The target was an acyl-CoA thioesterase from Betaproteobacteria, or possibly one domain of it. Its site comprised a stretch of β-strand, a neighbouring helical patch and nearby loops.

Target sequence: MSIDQFSMVHPLRVRWAEADMQGVVFNAHYLAYFDIGITEYWRLLAQGRQEWLDEAFEHLFVVKATVEFHRPARFDDELVVAVRCARLGRSSMTMDFEIHRGEEHLISGQSIYVYARDGKSLPIPDDLRRRIHGFEKIPPL

Starting sequence of the 66-residue minibinder: SKMKLEIESKPLKEDGEEPKLEITLKAEKDGKEVSPSPKVVLEKDKEEAERWKKEAIEYVEEVLNE

This is the structural model for those sequences.
């Protein structure tokens, strides 16, 4: 998928603490970069309403994450994290991630979230579903 | 060489106990596959879960890159 098809990209710069002594980013940090991107995604959907954002965080749980490491990022790289909702199920949603350095595609990721309370899945609220559909350039499946 | 990582979190059904998660991690590179033993953490203990994931990723990288 072209990065132009992602409805949201978030810039970030690799910091010293995130890289090893050779300047190569520790792979675990890419998961944190995805978390930064997904947090901004929810913030955009919240449209400035903190209580909405807090509610989303309380009920959205990652149950599976996959990451493909194509090329490493390095200290001081300027990256973008691209985020989109690729699929909306009854209680689950699939979030796709890409990390780029300029035109170079470095990392691919996918996380499956479940809407839940007390360890039990619940249907995704209509409001959340509508906000996602209204935000995405390419509708979720 | 490209590495692929898969992490799953599965709730454990324990009535009367604090909620727990079983975290599994599997990595693959060049046809080799490595998976450390699963880790059980309290659902609320996000710091322990993140620490374990970081250590597990470092371990599987070491094994896969030897």
């Amino acid at each position: 998928m072209s990065i132009d098809q992602f409805s949201m990209v978030h810039p970030l710069r690799v910091r010293w603490a995130e890289a090893d002594m050779q300047g190569v980013v520790f792979n675990a940090h890419y998961l944190a970069y995805f978390d930064i991107g997904i947090t901004e995604y929810w913030r955009l959907l919240a449209q400035g309403r903190q209580e909405w954002l807090d509610e989303a965080f309380e009920h959205l749980f990652v149950v599976k994450a996959t990451v493909e490491f194509h090329r490493p990022a390095r200290f001081d790289d300027e990256l973008v994290v691209a985020v989109r909702c690729a699929r909306l199920g009854r209680s689950s949603m699939t979030m796709d991630f890409e990390i780029h350095r300029g035109e170079e595609h470095l990392i691919s990721g996918q996380s499956i979230y479940v809407y839940a309370r007390d360890g039990k899945s619940l249907p995704i609220p209509d409001d959340l579903r509508r906000r996602i559909h209204g935000f995405e350039k390419i509708p979720p499946l | 060489s490209k590495m692929k990582l898969e992490i799953e979190s599965k709730p454990l059904k324990e009535d009367g106990e604090e909620p727990k998660l079983e975290i599994t991690l599997k990595a693959e590179k060049d046809g080799k596959e490595v998976s450390p033993s699963p880790k059980v953490v309290l659902e609320k203990d996000k710091e322990e879960a993140e620490r374990w994931k970081k250590e597990a990723i470092e371990y599987v990288e070491e094994v896969l890159n030897e």

All structures and binding outcomes described here came from computational prediction, and none was measured experimentally.

In the starting model, the binder's first strand paired with the target's strand, with backbone hydrogen bonds running from binder Met3, Leu5, Ile7 and Ser9 to target Phe69, Val67, Ala65 and Val63, respectively. The binder's helix rested against target Asn27 and Ala28. Each candidate was built on, and compared with, the parent sequence, meaning the best design up to that point. Substitutions always refer to binder residues.

## Candidate 1

With Met3 to Val, Glu6 to Leu and Ile7 to Val, predicted binding was much weaker. Both valines preserved the strand pairing, but Leu6 lost the contact with target Thr66 and, being uncharged, the salt bridge to target Lys64. Binder Glu8 lost its bridge to that lysine too. These losses may have contributed, although no substitution was tested alone.

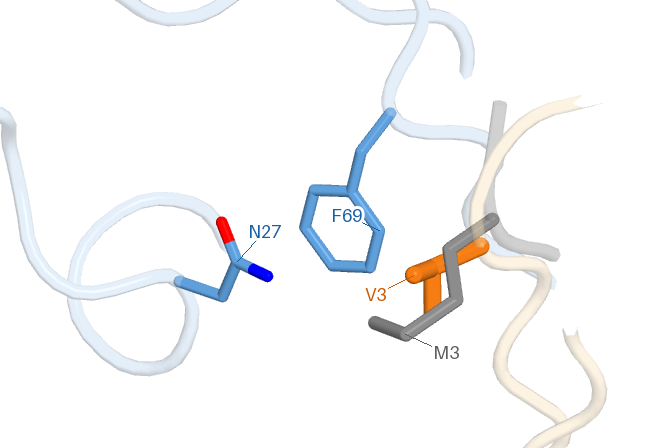
Met3 to Val near target Asn27 and Phe69, with the old side chain in gray, the new one in orange and target residues in blue. Only one of the repeated predictions is pictured each time, with dashes for its possible hydrogen bonds; the discussion ignores those that don't recur across predictions.

## Candidate 2

The combination of Lys2 to His, Met3 to Gln and Glu8 to Ser was predicted to bind more weakly. Gln3 retained methionine's contacts, but His2 only grazed target His70, where lysine had packed. The short Ser8 gave up the salt bridge to target Lys64 and hardly reached it, suggesting a loss of useful side-chain coverage.

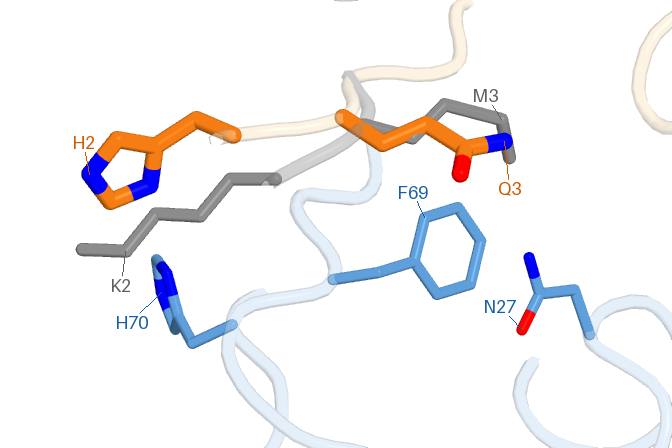
Met3 to Gln and Lys2 to His beside target Asn27, Phe69 and His70.

## Candidate 3

Lys4 to Arg together with Ile7 to Pro made predicted binding far weaker, and the binder could not be placed reliably. Ile7 had paired with the backbone of target Ala65. Proline lacks an amide hydrogen and fits poorly within β-strands, making it the likelier cause.

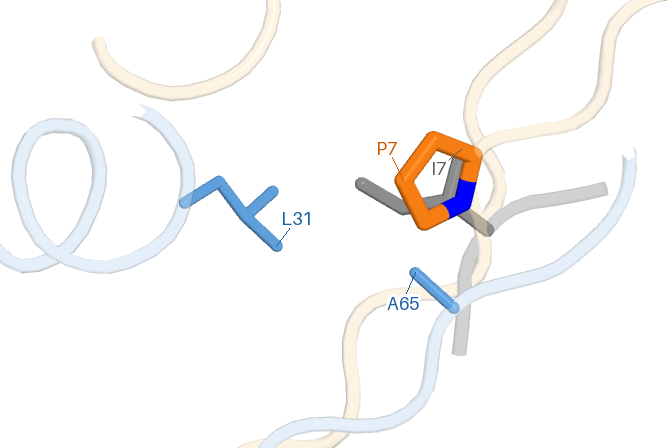
Ile7 to Pro near target Leu31 and Ala65.

## Candidate 4

After Leu5 to Ile and Glu6 to Gln, predicted binding was weaker. Ile5 remained against target Phe69 and hydrogen-bonded to target Val67, but no longer packed on the latter. Gln6 still touched target Lys64, though it lost the salt bridge and the contact with target Thr66. New contacts from binder Ile57 to target Asn27 and Leu31 apparently did not compensate.

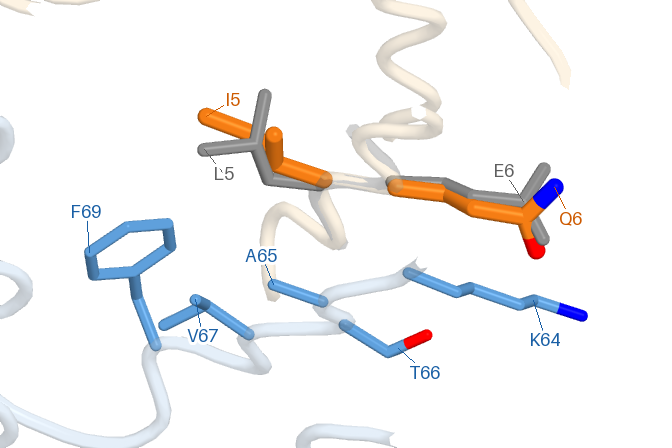
Leu5 to Ile and Glu6 to Gln along target Lys64 to Val67 and Phe69.

## Candidate 5

Lys2 to Gln and Glu8 to Leu left predicted binding essentially unchanged. Gln2 added a hydrogen bond to the existing packing on target His70, while Leu8 lay against target Lys64 without the former salt bridge. Either the effects offset one another or that charge pair mattered little.

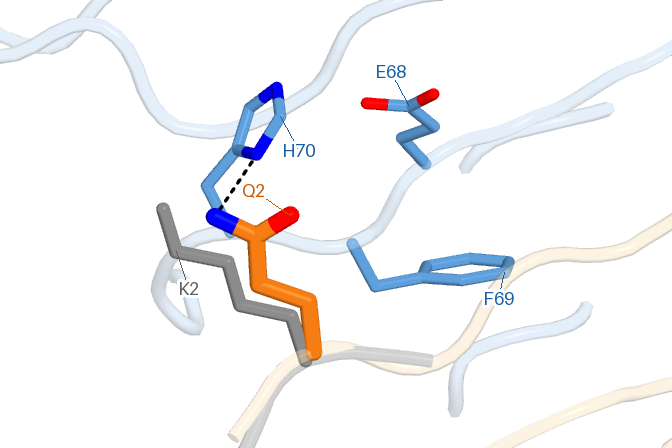
Lys2 to Gln beside target Glu68, Phe69 and His70.

## Candidate 6

A candidate carrying Met3 to Val, Lys4 to Val and Glu61 to Tyr was predicted to bind about as tightly as the parent sequence. The valines, well suited to a strand, maintained the contacts with target Phe69 and Glu68. Tyr61 gave up the hydrogen bond to target Asn27 but still packed there and also reached target Phe69, perhaps an even exchange.

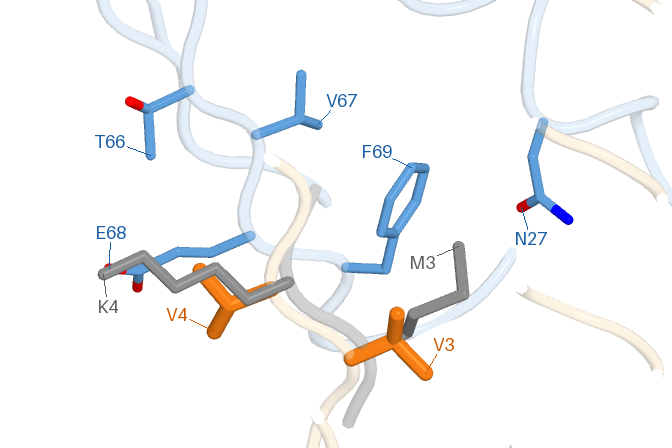
Met3 to Val and Lys4 to Val near target Asn27 and Thr66 to Phe69.

## Candidate 7

Combining Met3 to Val, Ile7 to Phe and Glu61 to Thr gave weaker predicted binding. The backbone pairing survived, and the shorter Thr61 still hydrogen-bonded to target Asn27 but ceased to pack on it. Binder Glu8 also lost its salt bridge to target Lys64. Since Val3 had been tolerated in candidate 6, the other substitutions were the more plausible causes.

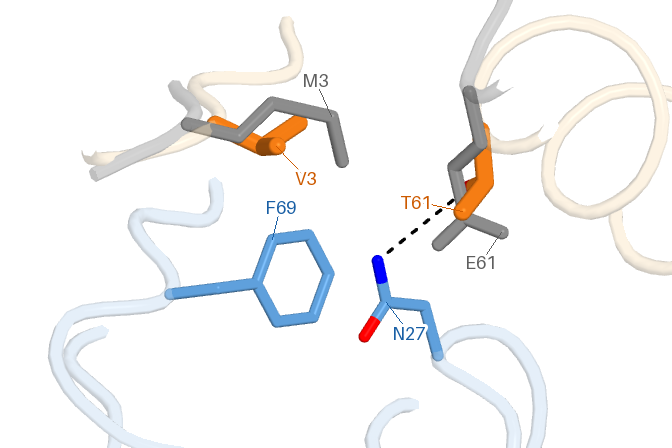
Met3 to Val and Glu61 to Thr near target Asn27 and Phe69.

## Candidate 8

With Lys2 to Ser and Ser9 to Asn, predicted binding was stronger, and this candidate became the parent sequence. Ser2 exchanged packing on target His70 for a hydrogen bond to target Glu68. Asn9 kept the pairing with target Val63, and its longer amide side chain added a hydrogen bond to the backbone of target Val62. Either new bond, one at each end of the paired segment, could have helped secure the strand.

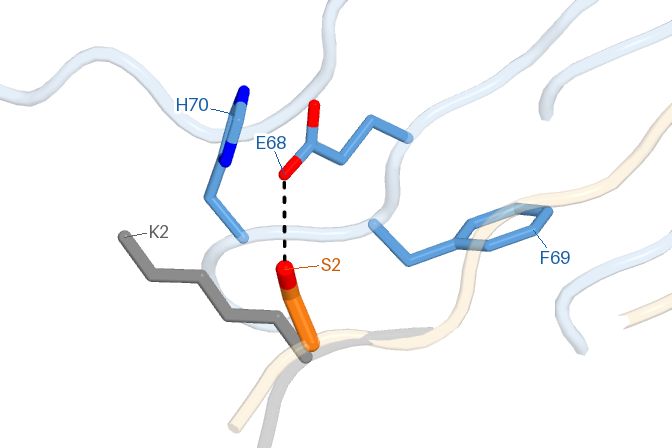
Lys2 to Ser next to target Glu68, Phe69 and His70.

## Candidate 9

The variant with Met3 to Lys and Glu43 to Ile was predicted to bind more weakly than the new parent sequence. Lys3 made the same contacts with target Phe69 as methionine. In a binder loop, Glu43 had only brushed target Phe61, and Ile43 made no consistent contact. These small differences did not explain the result.

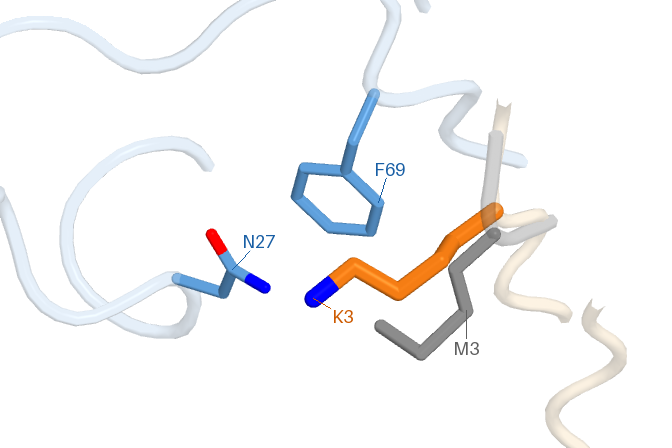
Met3 to Lys near target Asn27 and Phe69.

## Candidate 10

Met3 to Tyr with Lys4 to Arg produced much weaker predicted binding and no dependable model of the complex. The original residues had lain against target Phe69 and Glu68, respectively. The bulky tyrosine may have crowded this end of the strand, but its effect was not isolated.

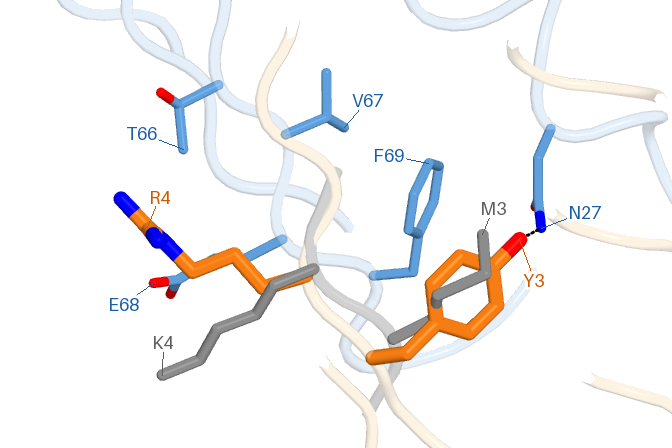
Met3 to Tyr and Lys4 to Arg near target Asn27 and Thr66 to Phe69.

## Candidate 11

Lys4 to Arg and Lys54 to Gln made no appreciable difference to predicted binding. Arg4 kept a positive charge against target Glu68, and the flexible Gln54 rested on target Ala28 as lysine had. This tolerance suggested that arginine alone had not caused the outcomes of candidates 3 and 10.

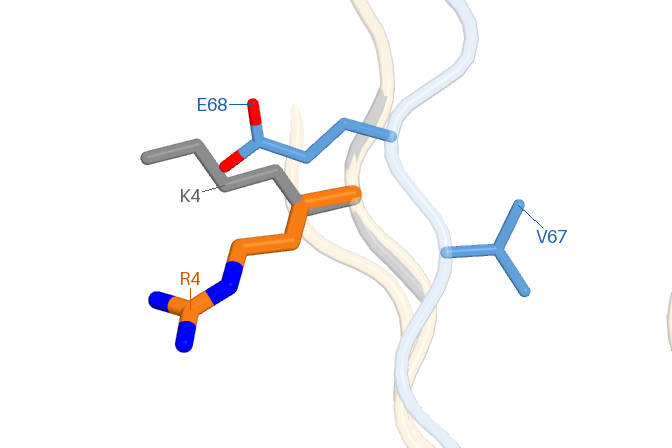
Lys4 to Arg beside target Val67 and Glu68.

## Candidate 12

When Leu5 to Phe was paired with Glu61 to Val, predicted binding was far weaker. Phe5 preserved leucine's contacts, but binder Met3 and Lys4 stopped packing on target Phe69 and Glu68, as though the larger ring had displaced its neighbours. On the helix, nonpolar Val61 touched target Asn27 but could not supply glutamate's hydrogen bond.

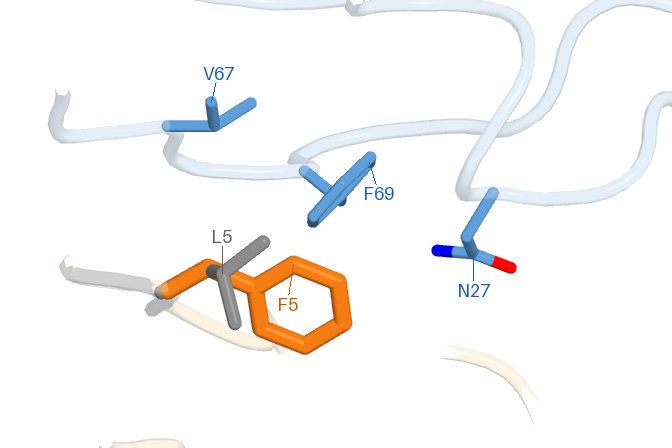
Leu5 to Phe near target Asn27, Val67 and Phe69.

## Candidate 13

The design bearing Lys4 to Leu and Lys54 to Tyr was predicted to bind much more weakly, and its position on the target was uncertain. The lysines had contacted target Glu68 and Ala28. Neither charge had seemed essential in earlier candidates, so a poor fit of the tyrosine ring against Ala28 was one possible explanation.

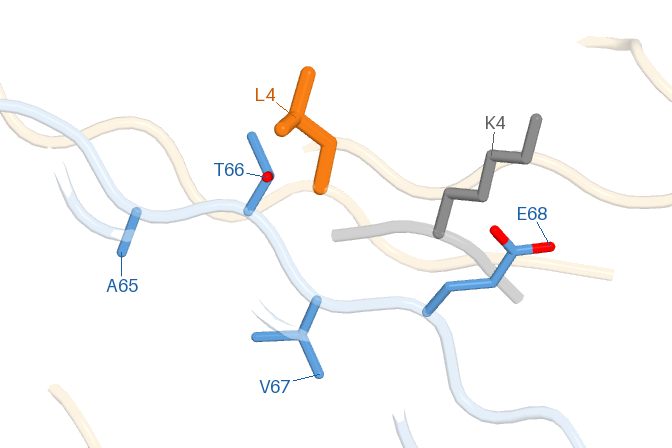
Lys4 to Leu near target Ala65 to Glu68, with the variant laid onto the parent sequence's pose.

## Candidate 14

With Met3 to His, Lys4 to Arg and Glu61 to Gln, predicted binding stayed about level. His3 maintained the contacts with target Phe69, and Gln61 kept the hydrogen bond to target Asn27 while adding packing. Arg4 formed a salt bridge with target Glu68, but binder Ser2 lost its bond to that residue and binder Lys54 left target Ala28, possibly cancelling the gains.

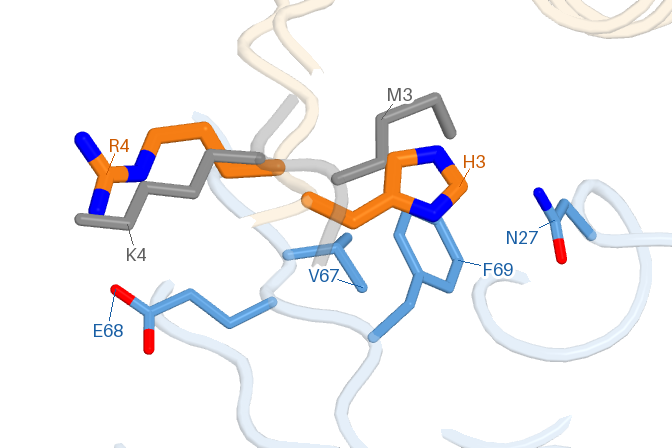
Met3 to His and Lys4 to Arg near target Asn27 and Val67 to Phe69.

## Candidate 15

Glu6 to Met and Ile57 to Leu yielded predicted binding similar to that of the parent sequence. The long, neutral Met6 still spanned target Lys64 and Thr66 without the salt bridge, while Leu57 touched target Asn27 as well as Ala28. An acidic residue at position 6 therefore appeared dispensable.

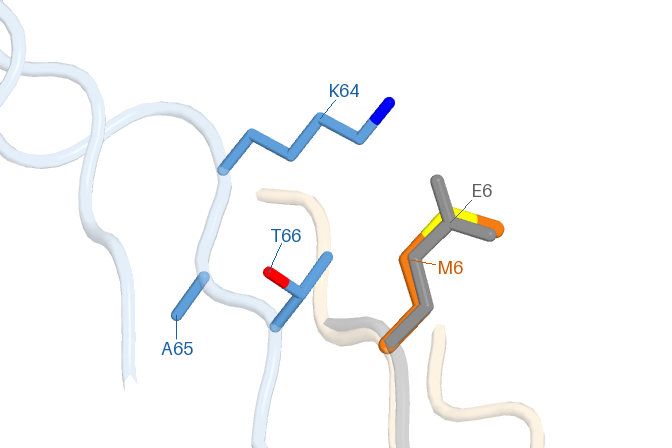
Glu6 to Met over target Lys64, Ala65 and Thr66.

## Candidate 16

Following Glu6 to Asn, Ile7 to Val and Lys54 to Pro, predicted binding was much weaker, with no trustworthy placement of the binder. Proline could have distorted the helix where lysine had met target Ala28. However, the substitutions at positions 6 and 7 also shortened side chains along target Lys64 to Thr66, leaving the cause unresolved.

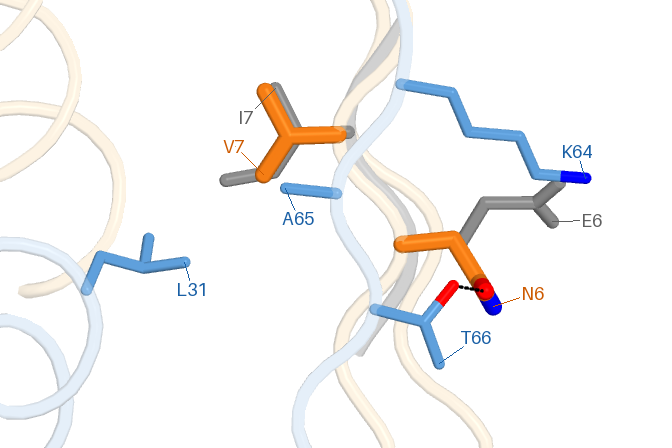
Ile7 to Val and Glu6 to Asn near target Leu31 and Lys64 to Thr66.

## Candidate 17

The candidate with Leu5 to Val, Glu6 to Gln and Glu8 to Tyr was predicted to bind more tightly and replaced the parent sequence. Val5 kept leucine's contacts with target Val67 and Phe69. Gln6 retained target Thr66 but left target Lys64, which Tyr8 contacted in place of glutamate. Binder Ser2 moved its hydrogen bond from target Glu68 to His70, and binder Lys4 reached target Thr66. Valine's strand preference and a ring lying along the lysine's aliphatic stem may both have helped. Gln6 had also appeared in candidate 4, so its value probably depended on context.

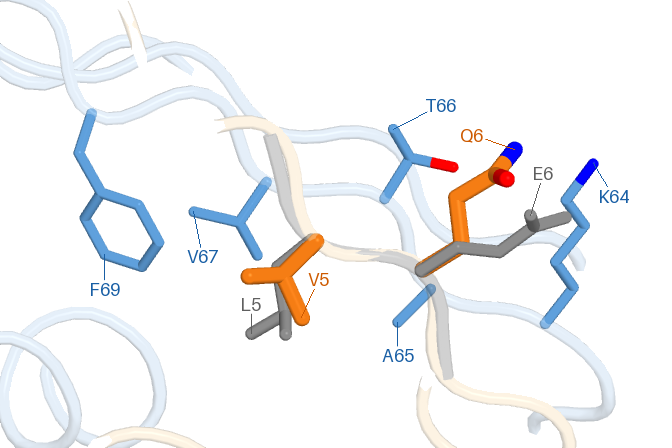
Leu5 to Val and Glu6 to Gln along target Lys64 to Val67 and Phe69.

## The resulting design

Candidate 17 was the best design overall, with a confidently modelled interface and stronger predicted binding than the starting sequence. It carried Lys2 to Ser, Leu5 to Val, Glu6 to Gln, Glu8 to Tyr and Ser9 to Asn.

Final sequence: SSMKVQIYNKPLKEDGEEPKLEITLKAEKDGKEVSPSPKVVLEKDKEEAERWKKEAIEYVEEVLNE

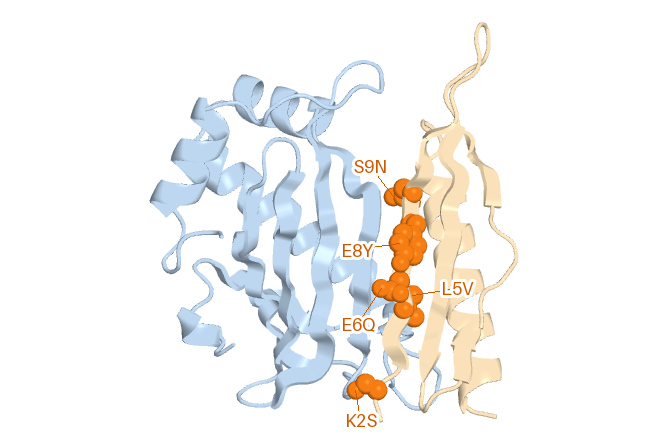
The whole final complex, with the target in pale blue, the binder in pale orange and side chains that differ from the start as orange spheres.

## What the predictions favored

The interface rested on backbone pairing from binder positions 3, 5, 7 and 9 to target Phe69, Val67, Ala65 and Val63. The predictions favored methionine at 3, though valine and histidine were tolerated, a compact valine at 5, and isoleucine at 7, where every replacement accompanied weaker predicted binding. At the strand's ends, they favored the hydrogen-bonding pair of Ser2 and Asn9. Between these, lysine or arginine suited position 4 beside target Glu68, while Gln6 and Tyr8 covered target Thr66 and Lys64 without needing salt bridges.

On the binder's helix, the models accepted lysine or glutamine at 54 and isoleucine or leucine at 57 against target Ala28, with glutamate, glutamine or tyrosine at 61 against target Asn27. Binder Glu50 remained near the like-charged target Asp35, a possible repulsion that was never tested directly.

The predictions argued against proline in the paired strand or the helix, tyrosine at 3 or 54, phenylalanine at 5 or 7, and short branched residues at 61. Because every candidate combined substitutions, these preferences remained inferences rather than isolated effects.